User: The target is the cell division protein ZapA from Nitrososphaerota, possibly just one domain of it: MIKEKIKVNNRSYDISLNEQTQMYAMKLRRLYQQSYSDMDSFDEVSSEISSTISNLLKHAASPEVREDDMDGVIQQILKMYEKSVKK

The starting binder is a nanobody: QVQLVESGGGSVQAGGSLRLSCVASGDLSNIYAMGWFRQAPGKEREGVAALQTGDGSTYYADSVKGRFTVSLDNAKNTVYLQMNSLKPEDTALYYCAAGRVRGKLALLTVLYAYWGQGTQVTVSA

Backbone model:
Amino acid sequence: MIKEKIKVNNRSYDISLNEQTQMYAMKLRRLYQQSYSDMDSFDEVSSEISSTISNLLKHAASPEVREDDMDGVIQQILKMYEKSVKK
Amino acid sequence: QVQLVESGGGSVQAGGSLRLSCVASGDLSNIYAMGWFRQAPGKEREGVAALQTGDGSTYYADSVKGRFTVSLDNAKNTVYLQMNSLKPEDTALYYCAAGRVRGKLALLTVLYAYWGQGTQVTVSA
Repeated sequence: MIKEKIKVNNRSYDISLNEQTQMYAMKLRRLYQQSYSDMDSFDEVSSEISSTISNLLKHAASPEVREDDMDGVIQQILKMYEKSVKK
Repeated sequence: QVQLVESGGGSVQAGGSLRLSCVASGDLSNIYAMGWFRQAPGKEREGVAALQTGDGSTYYADSVKGRFTVSLDNAKNTVYLQMNSLKPEDTALYYCAAGRVRGKLALLTVLYAYWGQGTQVTVSA
């Protein structure tokens, strides 16, 4: 489990990366790659990206992430995830 | 491959206006979104404004709504960012990006594959 407190747009969020939320981060990375390599499934991949982001934020961040903060929070979570897999 | 070249950055006093341009070239057939992102010193890159190339829908960060307008000239493959009522907080390196992104997700930096080199905007008090 990886836990950190982050700030985005002067708001604080507590981030927890357990096995489930790390799976969502990994899935988001895979879907990103698929969206650029598999042109025939783009609408389906886009829908899965949206739901994966929703699940990632819901389970990894507290309090609930404001819409304006989504990009910043996702960037920080993915940095935490990438740092963890290098080790 | 997609190439993006930004221009139009510069210095301006608060309350002023600037218009950024981004010329896209290469294989644009699979690009669904184009947008403007910015990075201020010591901060993460953030979404500013984006549009869908298909239906022209636009999306803006709350901090720029009513002040910035994103638009696309399909004939020139050029996306513009009109920036009015500029504030010192708008000072940043502005990037153009293109990607396969739909809807409100078009403001998310993590979903864009193609990026320009950036153009500096500096707003003096």

Where do they meet?

Advisor: Mainly the binder's CDR3 lies against a largely helical surface that includes the target's Tyr36, Phe42, Ile49, Asp71 and Gln75. Numbering is sequential along each chain, with no antibody scheme. All structures and outcomes here are computed, not measured in a lab. Each design alters the template, meaning the best binder so far.

User: The binder's Asn30 rests on the target's Met39, and its Leu108 on Asp71. With N30R and L108Y, would it hold on more firmly?

Advisor: Yes, more firmly, by prediction, so this becomes the template. Arg30 still meets Met39, while Tyr108 reaches the target's Ile53, Met70 and Ile74 as well as Asp71. The ring probably covers a hydrophobic patch that leucine misses, though the two changes share the credit.

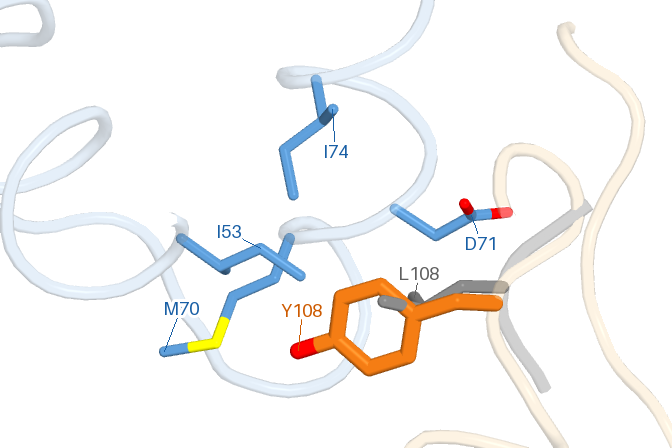
L108Y beside the target's Ile53, Met70, Asp71 and Ile74, with the old side chain gray, the new one orange and target residues blue. Throughout, dashed lines are the polar contacts of just the one model drawn; the text goes by what most predictions agree on, which may be fewer bonds.

User: The binder's Tyr32 lies against the target's Phe42. Does Y32L bind more tightly than the template?

Advisor: Yes, it is predicted to, and it is carried forward. Leu32 keeps the Phe42 contact, and the binder's Arg30 trades Met39 for a salt bridge with the target's Asp38. A smaller hydrophobic side chain may let CDR1 settle better.

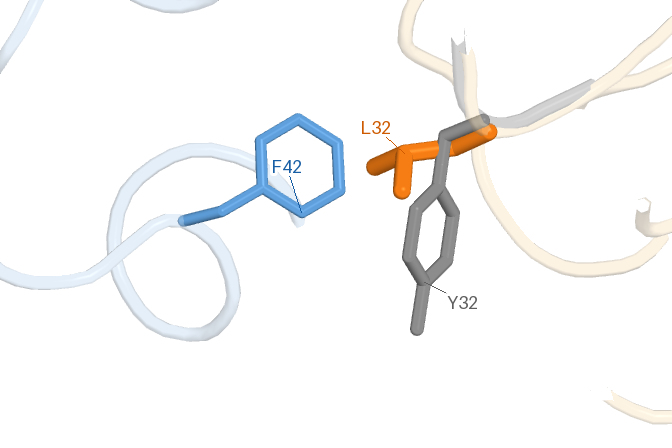
Y32L beside the target's Phe42.

User: The binder's Thr109 hydrogen-bonds to the target's Asp71 and Gln75, and its Val110 nestles against Ile74, Gln75 and Leu78. Is T109H with V110E favourable?

Advisor: No, strongly unfavourable in the prediction. The binder docks differently, with His109 hydrogen-bonded to the target's Glu82 and Glu110 paired with its Arg29. A charge probably suits valine's greasy site poorly, though histidine may contribute.

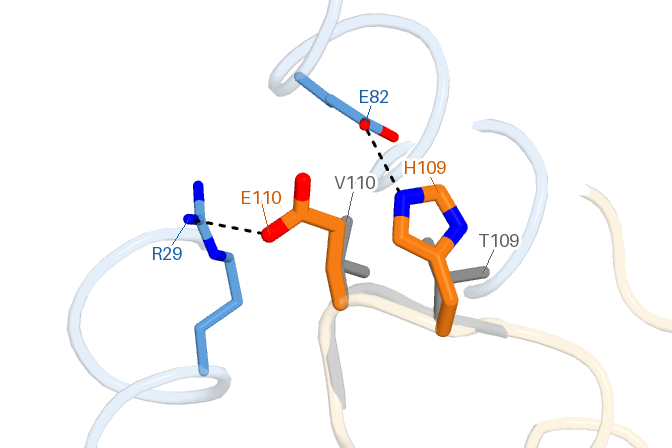
T109H and V110E with the target's Arg29 and Glu82, the old binder laid onto the new pose.

User: The binder's Gly99 only grazes the target's Tyr36. Would G99L hurt?

Advisor: Yes, it's predicted to hurt badly. No reliable docking emerges. Perhaps the loop needs glycine's flexibility or has no room for a side chain.

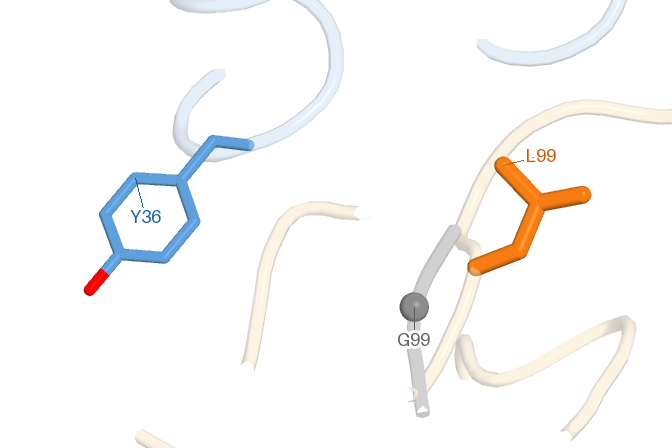
G99L near the target's Tyr36.

User: The binder's Leu32 and Arg102 both touch the target's Phe42, and Arg102 forms a salt bridge with Asp43. Would L32N with R102I give a firmer hold?

Advisor: No, a weaker one is expected. Ile102 keeps Phe42 without the salt bridge, and Asn32 hardly reaches the ring. Losing hydrophobic cover at 32 may matter, but neither change is isolated.

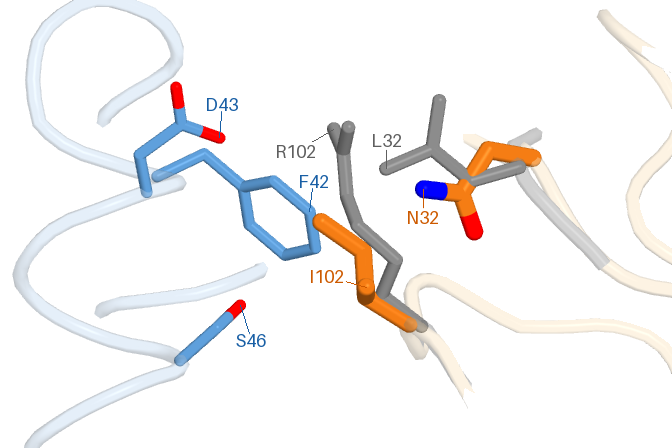
L32N and R102I with the target's Phe42, Asp43 and Ser46.

User: The binder's Tyr108 covers the patch around the target's Ile53, and its Tyr112 makes a backbone hydrogen bond to the target's Tyr32. Does Y108L with Y112L bind more tightly?

Advisor: No, less tightly, as modelled. Leu108 retains only Asp71, and Leu112 just brushes the target's Tyr32 and Tyr36. This fits a benefit from the ring at 108, although either loss could be responsible.

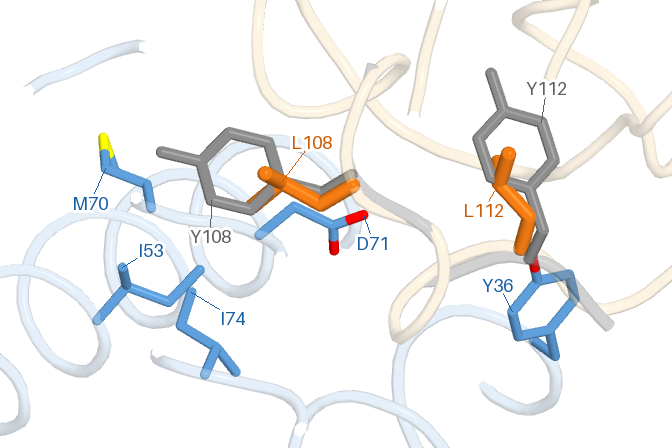
Y108L and Y112L with the target's Tyr36, Ile53, Met70, Asp71 and Ile74.

User: The binder's Arg100 hydrogen-bonds to the target's Ser35 and Tyr36, and its Tyr108 sits on the Ile53 patch. Is R100V with Y108R favourable?

Advisor: No, it is computed to be very unfavourable, with no dependable pose. Shortening one side chain and putting a charge on a hydrophobic patch are both plausible causes.

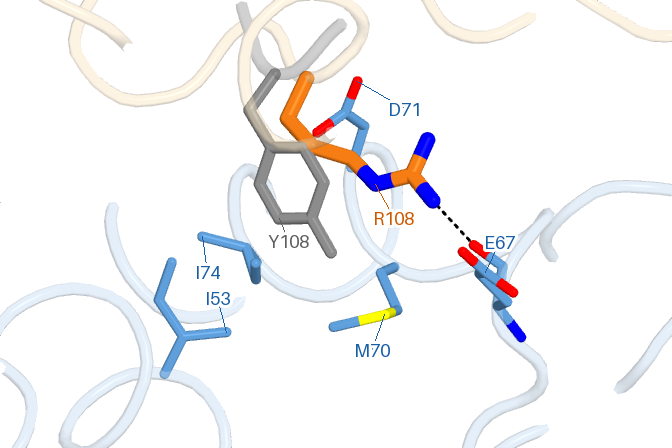
Y108R with the target's Ile53, Glu67, Met70, Asp71 and Ile74.

User: The binder's Arg102 meets the target's Phe42 and Asp43, and its Leu105 touches Ser50. Would R102G with L105R hurt?

Advisor: Yes, it's predicted to hurt. Arg105 touches Ser50 and Ile53, but Gly102 loses the salt bridge and nearly all contact with Phe42. Uncovering that ring may be part of the cost.

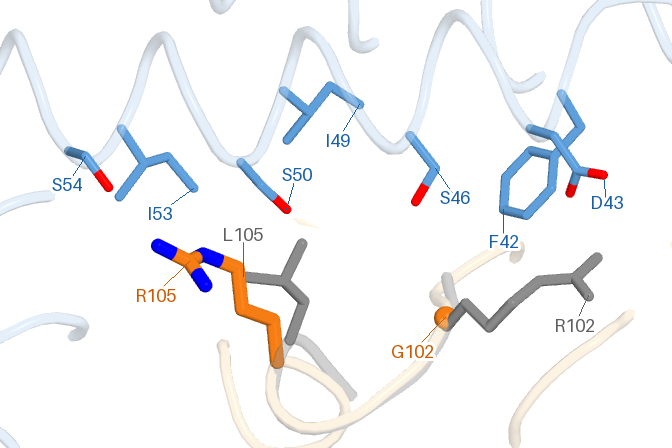
R102G and L105R with the target's Phe42, Asp43, Ser50 and Ile53.

User: The binder's Thr109 bonds to the target's Asp71 and Gln75, while its Ala113 lies on Tyr36 with a backbone hydrogen bond. Would T109N with A113Q hold more firmly?

Advisor: No, far less firmly, the prediction says. Asn109 loses its side-chain bond to Asp71, and the binder's Gln113 and Arg100 both lose backbone bonds to Tyr36. The larger side chains may push the loop out of place.

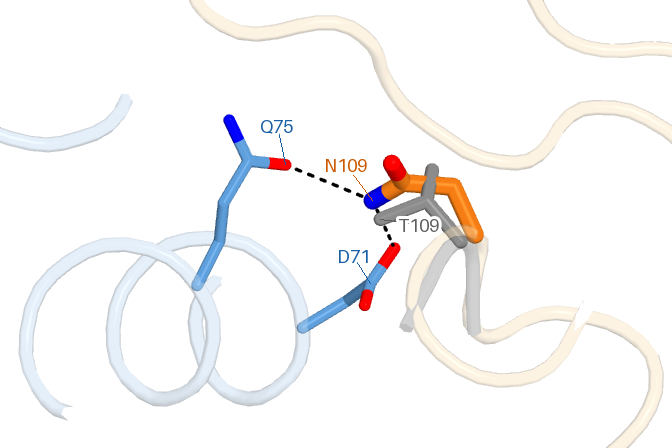
T109N with the target's Asp71 and Gln75.

User: Back at the binder's Arg102, against the target's Phe42 and Asp43, does R102W bind more tightly?

Advisor: No, much less tightly, as computed. Trp102 touches the target's Phe42, Ser46 and Ile49, but the salt bridge goes and the binder's Leu105 leaves Ser50. The bulky ring may displace its own loop despite touching more.

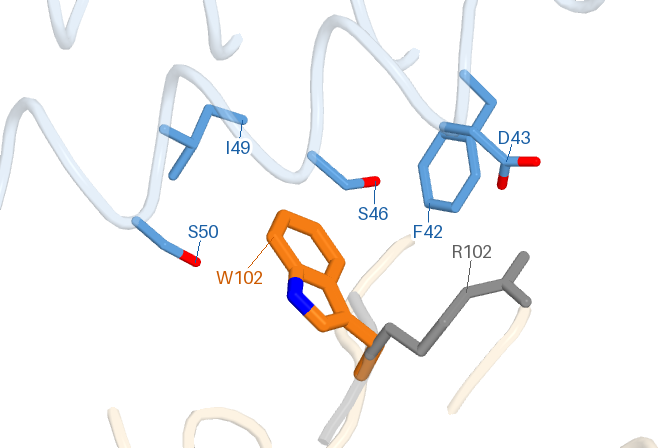
R102W with the target's Phe42, Asp43, Ser46, Ile49 and Ser50.

User: The binder's Leu32 touches the target's Phe42, and its Arg100 bonds to Ser35 and Tyr36. Is L32Y with R100Q favourable?

Advisor: No, it is predicted to be very unfavourable. Tyr32 still meets Phe42 and Gln100 keeps both hydrogen bonds, so contacts explain little. The design undoes an earlier gain and removes a positive charge, and both may count.

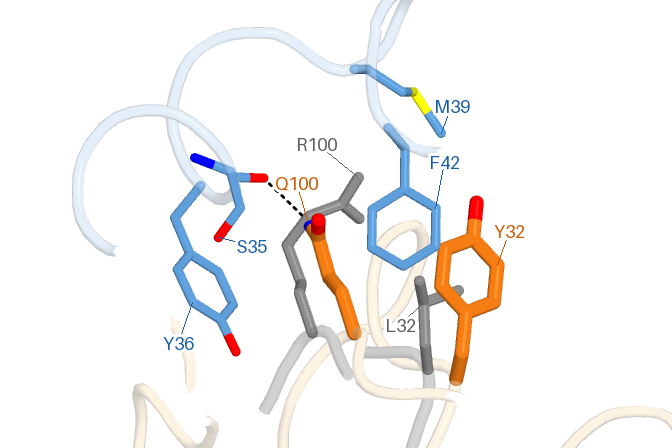
L32Y and R100Q with the target's Ser35, Tyr36, Met39 and Phe42.

User: The binder's Val101 skims the target's Phe42. Its Leu111 rests on Ile49 and makes a backbone bond to Tyr36. Would V101F with L111I hurt?

Advisor: Yes, a large loss is expected. Phe101 reaches the target's Ser35, Phe42, Ser46 and Ile49, while Ile111 loses both of leucine's contacts. The ring may crowd it out, or isoleucine's branching may fit poorly.

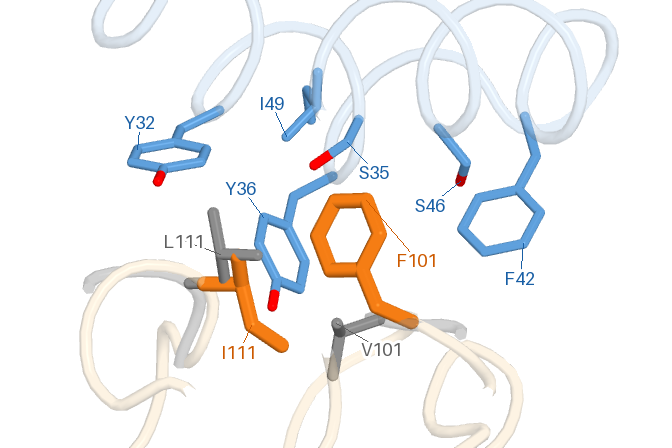
V101F and L111I with the target's Tyr32, Ser35, Tyr36, Phe42, Ser46 and Ile49.

User: Given the bonds from the binder's Arg100 to the target's Ser35 and Tyr36, would R100S alone give a firmer hold?

Advisor: No, the predicted hold is far weaker. Ser100 touches Tyr36 but makes neither bond. Serine is probably too short to reach Ser35's backbone and brace the loop.

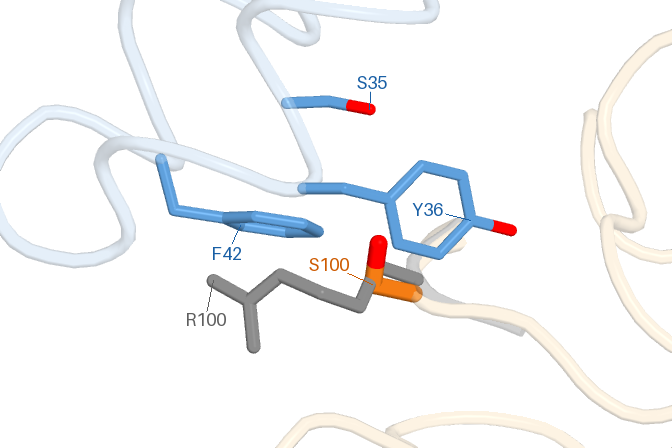
R100S with the target's Ser35, Tyr36 and Phe42.

User: The binder's Thr109 and Val110 engage the target's Asp71, Ile74, Gln75 and Leu78. Does T109S with V110P bind more tightly?

Advisor: No, far less tightly in the model. Ser109 preserves the hydrogen bonds but packs less against Asp71, and Pro110 loses Ile74. Hydrogen bonds alone seem insufficient, and proline may also strain the backbone.

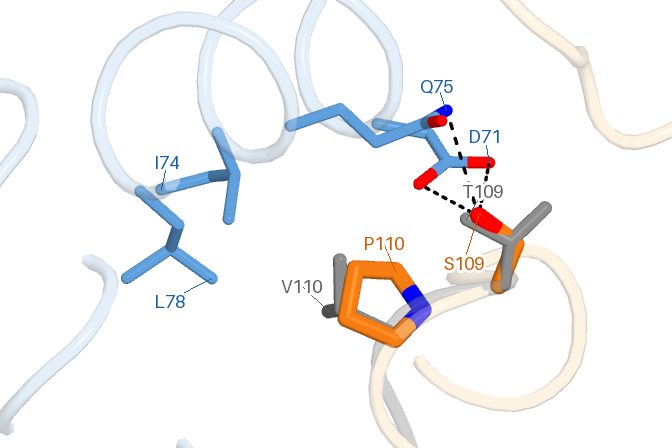
T109S and V110P with the target's Asp71, Ile74, Gln75 and Leu78.

User: Is G99Q favourable, where the binder's glycine lightly touches the target's Tyr36?

Advisor: No, highly unfavourable by prediction. Gln99 finds no lasting contact, the binder's Arg100 loses its backbone bond to Tyr36, and its Lys104 parts from the target's Glu67. Polar and hydrophobic replacements both suffer, suggesting that loop shape is the issue.

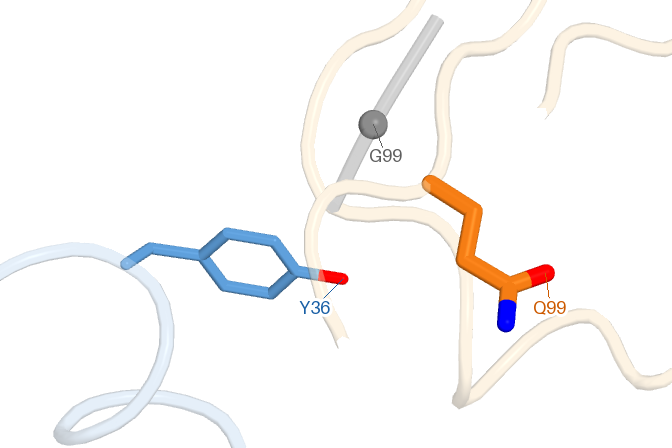
G99Q near the target's Tyr36.

User: The binder's Lys104 forms a salt bridge with the target's Glu67. Would K104R hurt?

Advisor: No, likely no real effect on predicted binding, and the template stays. Arg104 keeps that bridge, so either positive residue seems to serve. The binder's Arg30 loses its bridge to the target's Asp38, apparently at little cost.

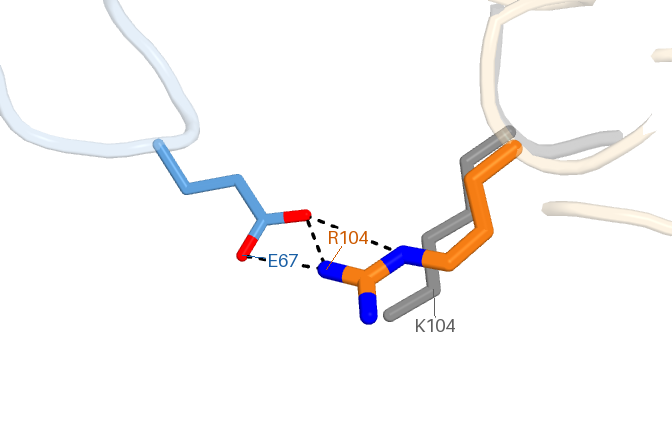
K104R with the target's Glu67.

User: The binder's Gly99 grazes the target's Tyr36, and its Ala113 both touches and bonds to it. Would G99R with A113T hold more firmly?

Advisor: No, far less firmly, as modelled, and no trustworthy pose appears. Replacing glycine could be enough, leaving threonine's effect unknown.

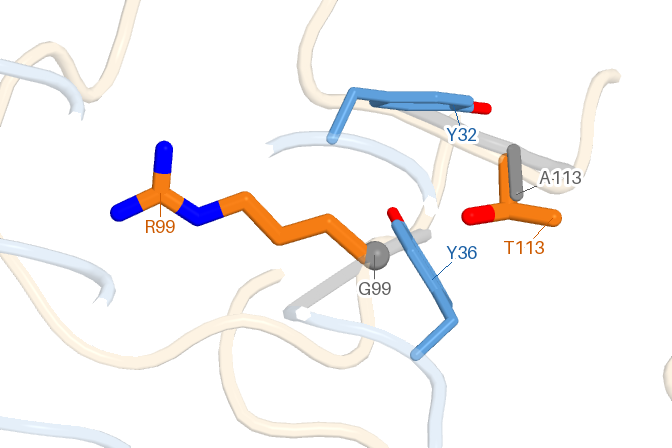
G99R and A113T with the target's Tyr32 and Tyr36, the variant laid onto the earlier design's pose.

User: The binder's Arg102 contacts the target's Phe42 and Asp43, and its Leu107 scarcely reaches Asp71. Does R102L with L107N bind more tightly?

Advisor: Yes, tighter binding is predicted, and this becomes the template. Leu102 keeps Phe42 without the salt bridge, Asn107 remains peripheral, and the binder's Leu105 gains the target's Ile49. Leucine may cover Phe42 without tryptophan's bulk, while asparagine may suit an exposed spot. Neither is tested alone.

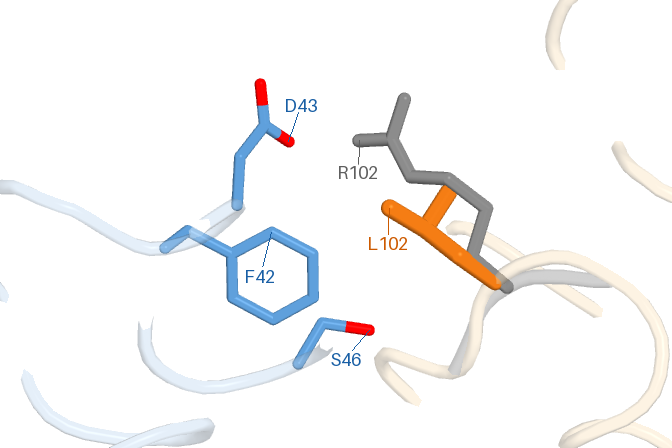
R102L with the target's Phe42, Asp43 and Ser46.

User: Which design is best overall?

Advisor: That last one, carrying N30R, Y32L, R102L, L107N and L108Y. It is predicted to bind far better than the start, with a confidently modelled interface: QVQLVESGGGSVQAGGSLRLSCVASGDLSRILAMGWFRQAPGKEREGVAALQTGDGSTYYADSVKGRFTVSLDNAKNTVYLQMNSLKPEDTALYYCAAGRVLGKLANYTVLYAYWGQGTQVTVSA

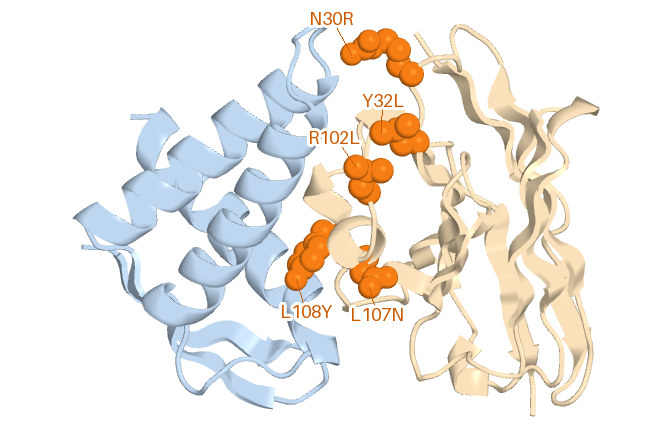
The final complex, with the target pale blue, the binder pale orange and side chains that differ from the start as orange spheres.

User: What does this target want from a binder?

Advisor: The predictions favor hydrophobic cover on its nonpolar patches: the binder's Leu32 and Leu102 on Phe42, Leu105 and Leu111 on Ile49, Tyr108 across Ile53, Met70 and Ile74, and Val110 against Ile74 and Leu78.

They also favor keeping the binder's hydrogen-bonding anchors: Arg100 at the target's Ser35 and Tyr36, Thr109 at Asp71 and Gln75, and the backbone of Leu111 and Ala113 at Tyr36. Salt bridges to the target's Asp38 and Asp43 look dispensable.

The clearest things to avoid in the binder are replacing Gly99, shortening Arg100 to serine and putting tryptophan at 102. Charges at 108 or 110 and larger residues at 101, 109 or 113 also look risky, though that evidence comes only from paired changes.